Swaps in a minibinder against deoxyribose-phosphate aldolase

Target, deoxyribose-phosphate aldolase: MNYAKYIDHTLLKPESTRAQIDKIIEEAKEYHFKSVCVNPTHVAYSAEKLADSDVLVCTVIGFPLGASTSDVKACETKDAIAKGADEIDMVINIGALKDGRYDDVQADIEAVVEASGDKTVKVIIETVLLTDEEKVKACELSKAAGADFVKTSTGFAGGGATPEDVKLMKDTVGDALEVKASGGVRNLADFQAMLDAGATRVGASAGVQIMQGLEADTDY

Starting binder: QRDFLDDFPAMTPAQRRLFVRRRVRMIRDGIGAPETRAAFERWLGDEAFRQALRDAGLDPDELEALLR

Backbone model:
């Protein structure tokens, strides 16, 4: 198993500089990670720097709050893809989910899926803010909307991936969608636990430490 | 865990076509995990799944060839 190809090497801090993006890019090329995951303002630069490699560009939409309107999320999606994004990680409308406005939640995801063309769409459900019943519902709505992954966490809401949540999400979506674990995956043992629970992608800032069997002290 | 082979025929033909288009793209572009290809190949061996594809205007044999 090539663990590097399960890793979206991630830098999403709002203060990130191009020098820090360069470091993430060079690490992703060295270790052959699946992607770099960066904020939309870094997409065009990252795509240019990665053009000679097999490393994909992943970006985020409606991030981290999920509270942008569907038209704005669709616009962000089209813009990011035009600038070279290969994968789109959107945040679900968490408030609408808690209100039980399920048609609105599904339509929001559908707007991003349509805007994505054929590019991969992952739906961040923000597990730390949800009950188990809400996690199941968010996954079901993501599946009905035609998304490709459900993803645990933004990393900005005070909690990250757990094997229990990954398993619940994978049990809900079955073979129809993949699961991305993100937030708090700091070492090889955490990484392996997420894969054992059913994740097939991991978002981590600690990708190098994971590959080396070391411990990271990052929040993400 | 729901079995996808039960869920897929319950989709509308348009939903089936969308799903297949996106999954084939993920597999061919190397975006999905190896398990995604393995699952799709397994489904193509199931006659009910193959019939649900045909009912949606898709050709299972063409899809198998496309994924080689």

All structures and changes in binding described here were computed, not measured.

1. The first mutant combined M26R, A33N and W43Y. In the starting binder, our parent, Met26 of helix 2 lay against the target's Asp148 and Phe149. The loop residue Ala33 touched target Thr200 and hydrogen-bonded through its backbone to Glu178, while Trp43 of helix 3 rested on target Asp175. The predicted outcome, relative to the parent, was a large loss. The mutant could not be placed reliably on the target. All three swaps added polarity, which may have spoiled the packing, but their effects could not be separated.

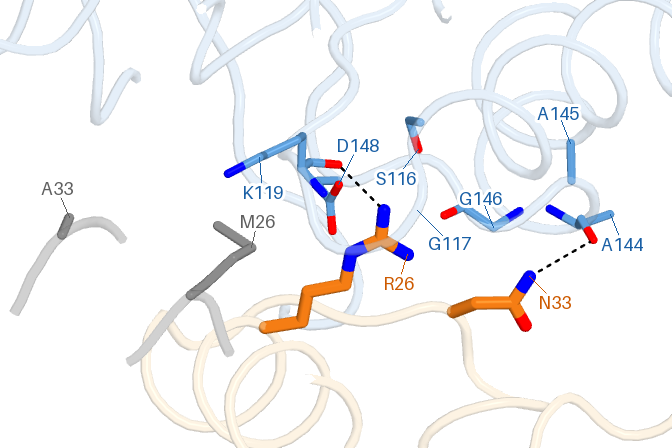
M26R and A33N with target residues including Lys119, Gly146 and Asp148; in the close-ups, old side chains are gray, new ones orange and target residues blue. Each close-up shows one of several predicted models, with close polar atoms joined by dashes; the text follows the consensus of the predictions, so the two can differ.

2. I31L changed a residue in the loop after helix 2, where Ile31 leaned on the target's Thr120 and made a backbone hydrogen bond to its Arg201. The sequence containing it was predicted to bind much more loosely, with no dependable binding mode. Leucine is just as large and about as hydrophobic, so shape was the likely issue: isoleucine branches next to the backbone, and may both fit this surface and steady the loop.

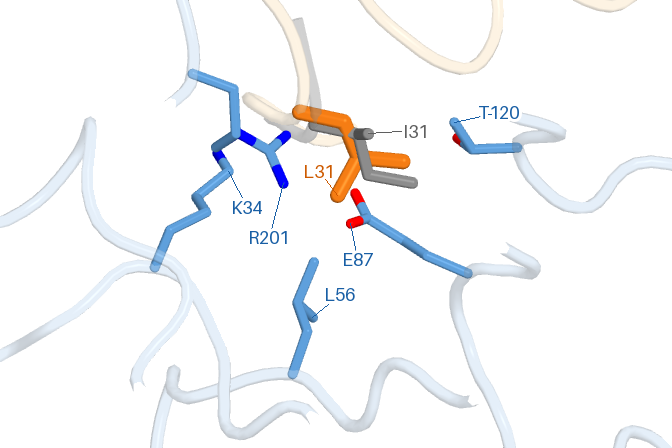
I31L with target Lys34, Leu56, Glu87, Thr120 and Arg201.

3. R42Q replaced a helix 3 arginine that formed a salt bridge with the target's Asp175. With this swap applied, predicted binding went down, and the binder's position became uncertain. Glutamine can donate hydrogen bonds but is shorter and uncharged, so the missing charge pair was the probable cause.

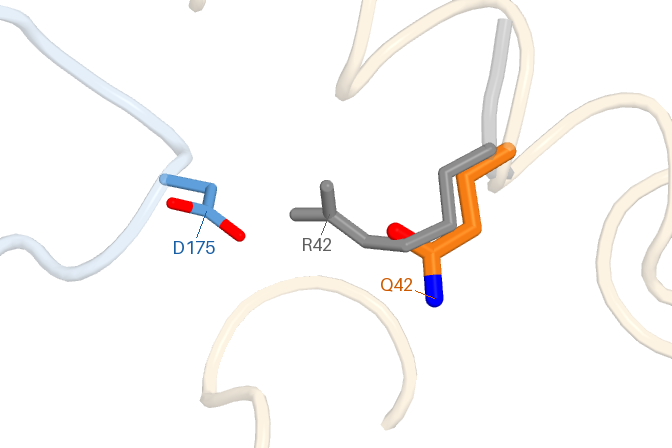
R42Q with target Asp175.

4. Next came R22A, G30A and A39D. Arg22, in helix 2, touched the target's Val113, hydrogen-bonded to Ser116 and the backbones of Gly117, Lys119 and Gly146, and paired with Asp148. The binder's Gly30 made a backbone hydrogen bond to target Lys34, and its Ala39 sat against target Asp175. Once these swaps were in, the binder was expected to bind far more loosely, and it found no convincing position. Stripping away the arginine's network was an obvious suspect, but so were restricting a loop glycine and setting one aspartate beside another.

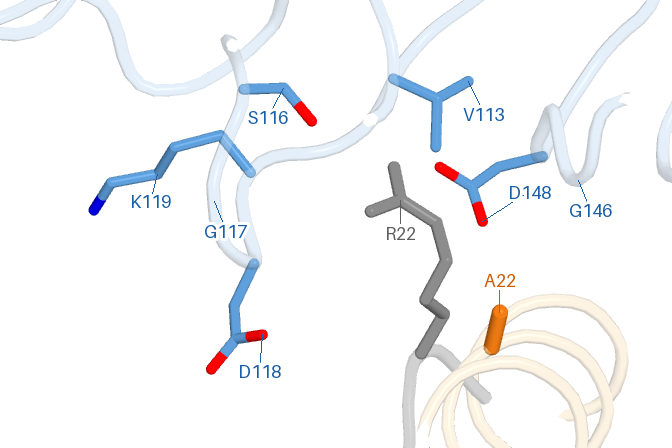
R22A, overlaid on the parent's pose, with target Val113, Ser116, Gly117, Lys119, Gly146 and Asp148.

5. M26R returned, now with I31G and T36V. Met26 had covered the target's Asp148 and Phe149, Ile31 had met its Thr120 and Arg201, and Thr36 of helix 3 had hydrogen-bonded to its Glu178. Against the parent, the computed result was a loss. No trustworthy complex emerged. Valine keeps threonine's shape without the hydroxyl, and glycine removes the side chain while loosening the loop; either could have hurt, as could the arginine.

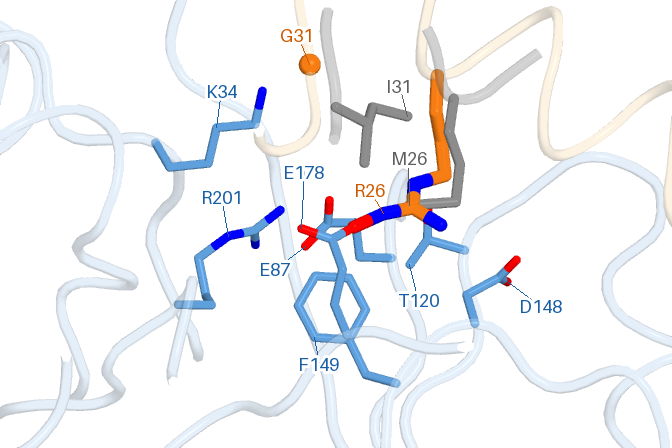
M26R and I31G with target residues including Thr120, Asp148, Phe149 and Arg201.

6. R22Q, M26I and A39E altered the arginine paired with the target's Asp148, the methionine lying on Asp148 and Phe149, and the alanine beside Asp175. This sequence was predicted to hold the target much more loosely, and its contacts could not be assigned. The swaps removed a positive charge and added a negative one opposite acidic target residues, a plausible penalty, although the stiffer, branched isoleucine may also have contributed.

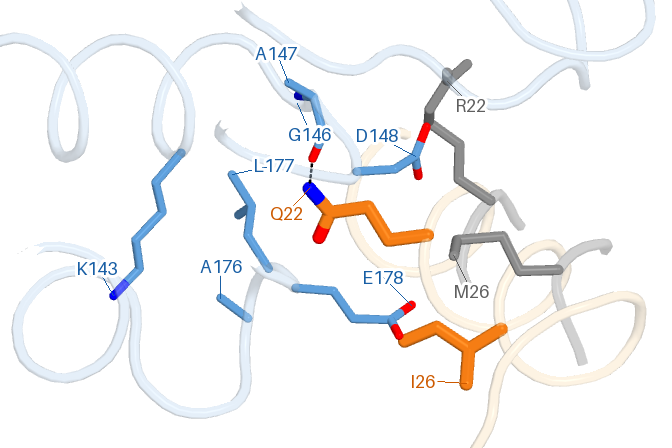
R22Q and M26I with target residues including Gly146, Asp148, Ala176 and Glu178.

7. R22K came with P34I and A39V. Besides the Arg22 network around the target's Asp148, these affected two helix 3 residues: Pro34, which only grazed target Tyr6, and Ala39, against target Asp175. With the three applied, computed binding fell sharply, leaving no well-defined complex. Lysine keeps the charge but lacks arginine's flat, multipronged hydrogen-bonding group. Losing a proline at the start of a helix, or crowding Asp175 with valine, could also have mattered.

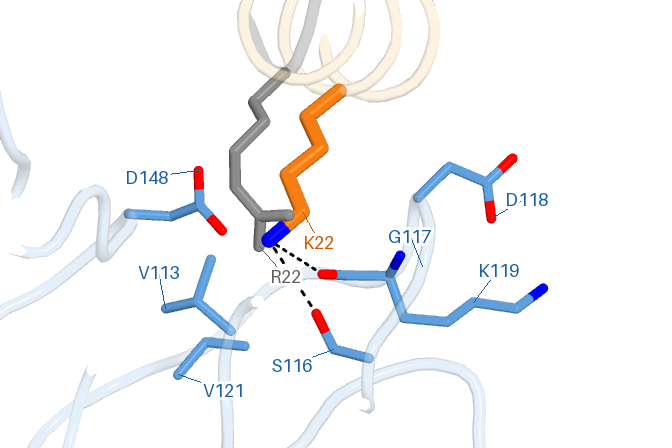
R22K with target residues including Val113, Ser116, Lys119 and Asp148.

8. This mutant carried D7R, R22K and M26Q. Asp7 of helix 1 had formed a salt bridge with the target's Lys143, while Arg22 and Met26 both met its Asp148. Carrying these swaps, the binder was expected to bind much less tightly. Its placement was again unreliable. Arginine at position 7 would face a like charge, but with two helix 2 contacts also changed, the reversal could not be singled out.

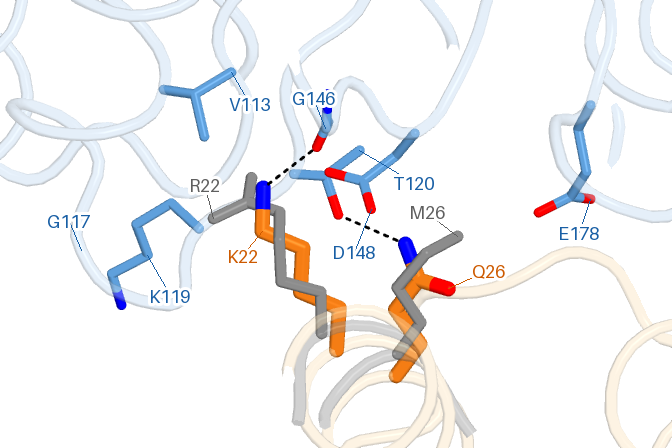
R22K and M26Q with target residues including Lys119, Thr120, Gly146 and Asp148.

9. R22Q was combined with I31Q and E35V. Arg22 had reached into the target's loops around Lys119 and Asp148, Ile31 had rested on its Thr120, and Glu35 of helix 3 had brushed its Tyr6 and Thr200. The predicted balance against the parent was a heavy loss, with no credible docking. The glutamines removed a salt bridge and a hydrophobic contact, which seemed likelier causes than the change at the lightly engaged Glu35.

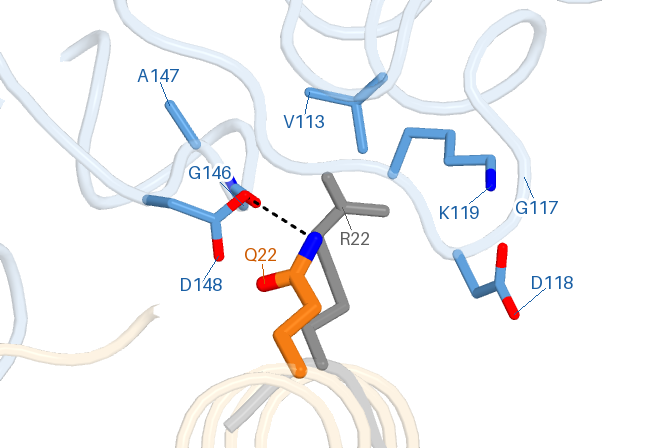
R22Q with target residues including Val113, Lys119, Gly146 and Asp148.

10. R2Y, R21K and G32K were tested together. Arg2 of helix 1 had no lasting contact with the target, Arg21 of helix 2 paired with target Asp118, and the loop residue Gly32 just skimmed target Glu178. The sequence containing them was modelled as a far looser binder, without a settled position. The contacts explained little, since lysine could in principle keep the salt bridge. Possibly the loop needed glycine's backbone freedom.

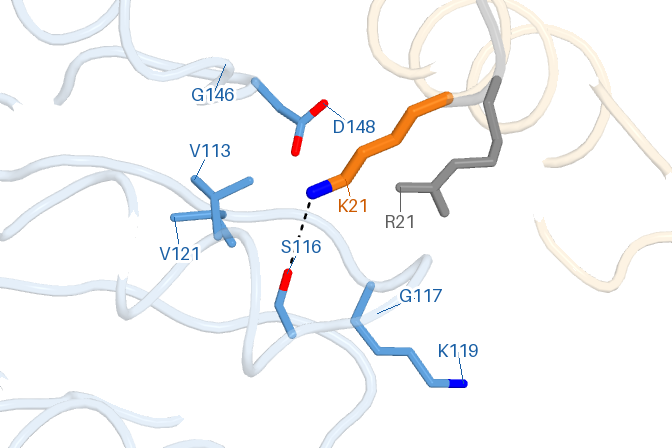
R21K with target residues including Val113, Ser116, Gly117 and Lys119.

11. R22L was made alone, replacing the side chain that touched the target's Val113, bonded to Ser116 and nearby backbone, and paired with Asp148. With leucine there, predicted binding dropped steeply, and no reliable complex remained. Here the loss belonged to position 22. Leucine favors helices and offers hydrophobic surface, but this site apparently needed a long, charged hydrogen-bond donor.

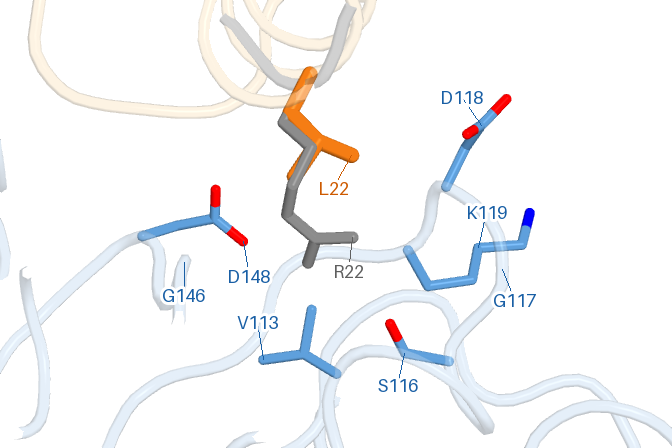
R22L, overlaid on the parent's pose, with target Val113, Ser116, Gly117, Lys119, Gly146 and Asp148.

12. R2Y was paired with G32F and A33G. Arg2 had no persistent target partner, Gly32 lay at the fringe of the target's Glu178, and Ala33 bonded to that glutamate through its backbone while touching Thr200. Once so changed, the binder was predicted to bind far more weakly and could not be positioned with confidence. Exchanging a glycine for a bulky ring and freeing the next residue may have reshaped the loop. However, both mutants that replaced Gly32 also carried R2Y, so the cause stayed open.

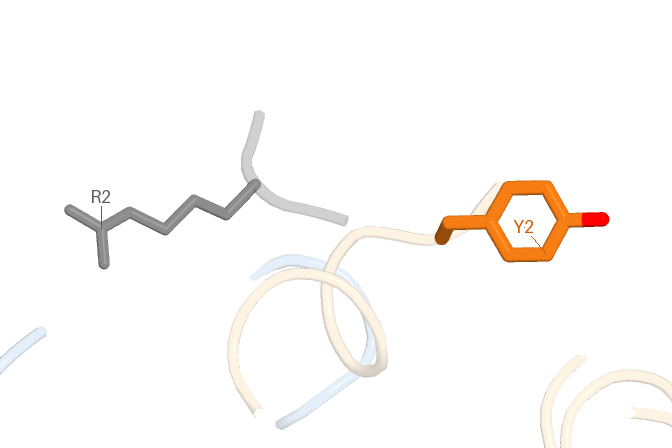
R2Y, overlaid on the parent's pose, with no target residue near enough to draw.

13. Q1M changed the binder's N-terminal residue, which had rested against the target's Asp171. The predicted outcome was a large gain, and this mutant became the parent. Met1 itself only grazed target Glu140, but contacts shifted elsewhere. The binder's Leu18 now lay against target Val113, Glu114 and Gly117, while Phe19 left Ala176, and Arg22 gave up Val113 and Ser116. The benefit may have come from helix 2 reseating to bring its leucine onto the target, though the contacts did not reveal how a terminal swap would cause that.

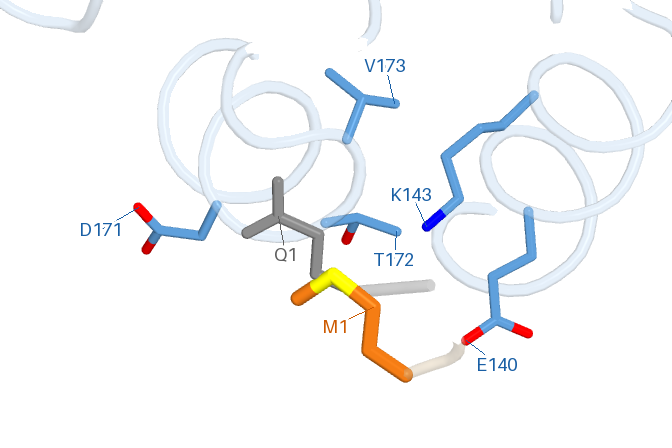
Q1M, with the old binder overlaid on the new pose, near target Glu140, Lys143, Asp171, Thr172 and Val173.

14. R22Q was tried alone in the new parent, where Arg22 ran along the target's Asp118 and Lys119, hydrogen-bonded to the Gly146 backbone and kept its salt bridge with Asp148. This sequence was computed to bind much more loosely, and its binding mode was unresolved. Even a polar replacement was not enough, suggesting that arginine's charge, reach and hydrogen-bond geometry worked together.

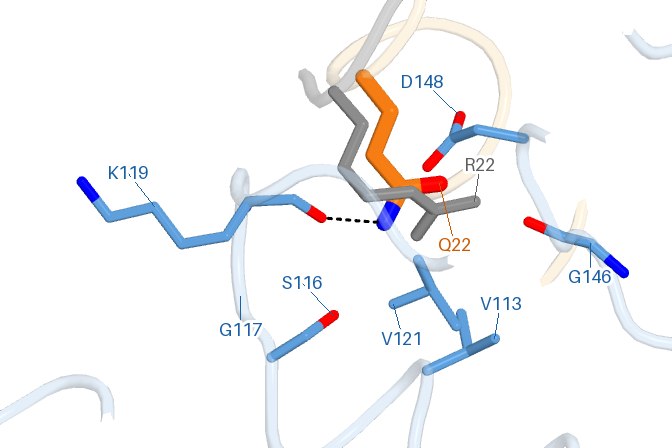
R22Q with target residues including Val113, Lys119, Gly146 and Asp148.

15. P9I, A14E and A48R fell in helices 1, 2 and 4, respectively, at positions without sustained target contact. With them applied, predicted binding went up, and all three were carried into the parent alongside Q1M. The new side chains did not engage the target steadily either, so direct contacts did not explain the gain. Removing a helical proline or adding surface charges might have steadied the binder's fold, but no swap was tested separately.

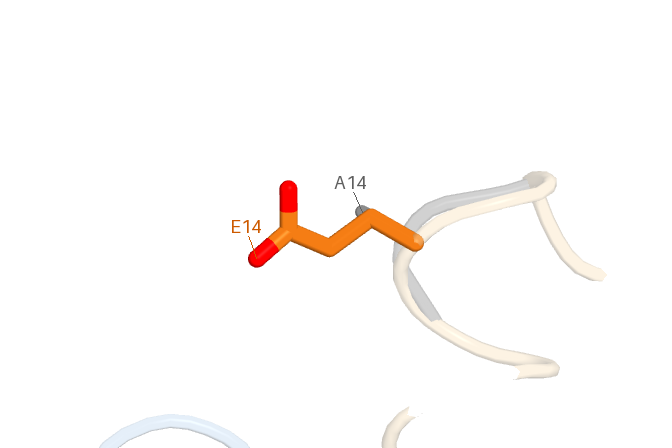
A14E, with no target residue near enough to draw.

16. R22K was combined with E35W and T36N. In this parent, Arg22 still engaged the target's Gly146 and Asp148, Glu35 formed a salt bridge with its Lys170, and Thr36 hydrogen-bonded to its Glu178. Once these were introduced, the binder was expected to bind far more loosely, with no believable arrangement on the target. Tryptophan could not keep the salt bridge, and the other swaps changed hydrogen-bond geometry, so each was a plausible contributor.

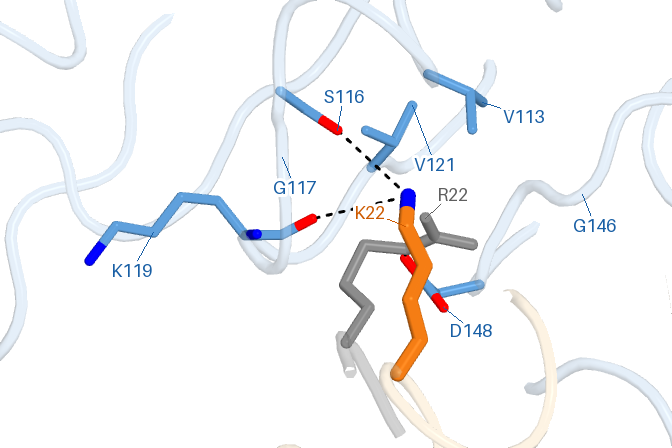
R22K with target residues including Ser116, Lys119, Gly146 and Asp148.

The best design was mutant 15, carrying Q1M, P9I, A14E and A48R. It was predicted to bind far better than the starting binder, through a confidently modelled interface.

Final binder: MRDFLDDFIAMTPEQRRLFVRRRVRMIRDGIGAPETRAAFERWLGDERFRQALRDAGLDPDELEALLR

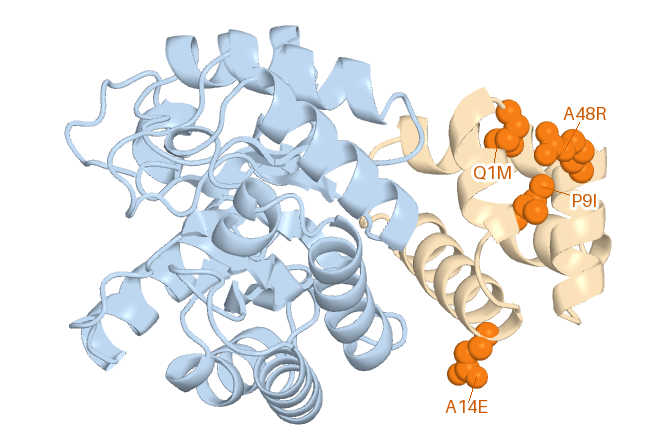
The whole final complex, with the target pale blue, the binder pale orange and side chains that differ from the start as orange spheres.

For this target, the predictions favored an arginine-rich helix 2 facing acidic loops and their backbone. Arg22, at the target's Gly146 and Asp148, had the strongest support: every mutant replacing it lost heavily, with leucine and glutamine each tested alone. In the final model, the binder's Arg23 also paired with target Asp148, and Arg25 with target Asp86, though neither was varied. Hydrophobic contact came from the binder's Leu18 on target Val113, Phe4 on Lys143 and Ala176, Met26 on Thr120 and Asp148, and Trp43 on Ala176.

In the following loop, the predictions favored isoleucine at position 31, finally resting on target Leu56, and small residues around it, with the backbones of Gly30, Ile31 and Ala33 bonding to target Lys34, Arg201 and Glu178. Elsewhere they favored complementary partners: the binder's Arg42 for target Asp175, supported by a single swap, and, less certainly, Asp7 for Lys143, Glu35 for Lys170 and Thr36 for Glu178.

The changes to avoid were replacing Arg22, reshaping Ile31 and neutralizing Arg42. Bulk in the loop and acidic residues at position 39 also looked unfavorable, but appeared only in combinations. The predicted gains came from methionine at the N-terminus and from swaps away from the interface, with the central side chains left intact.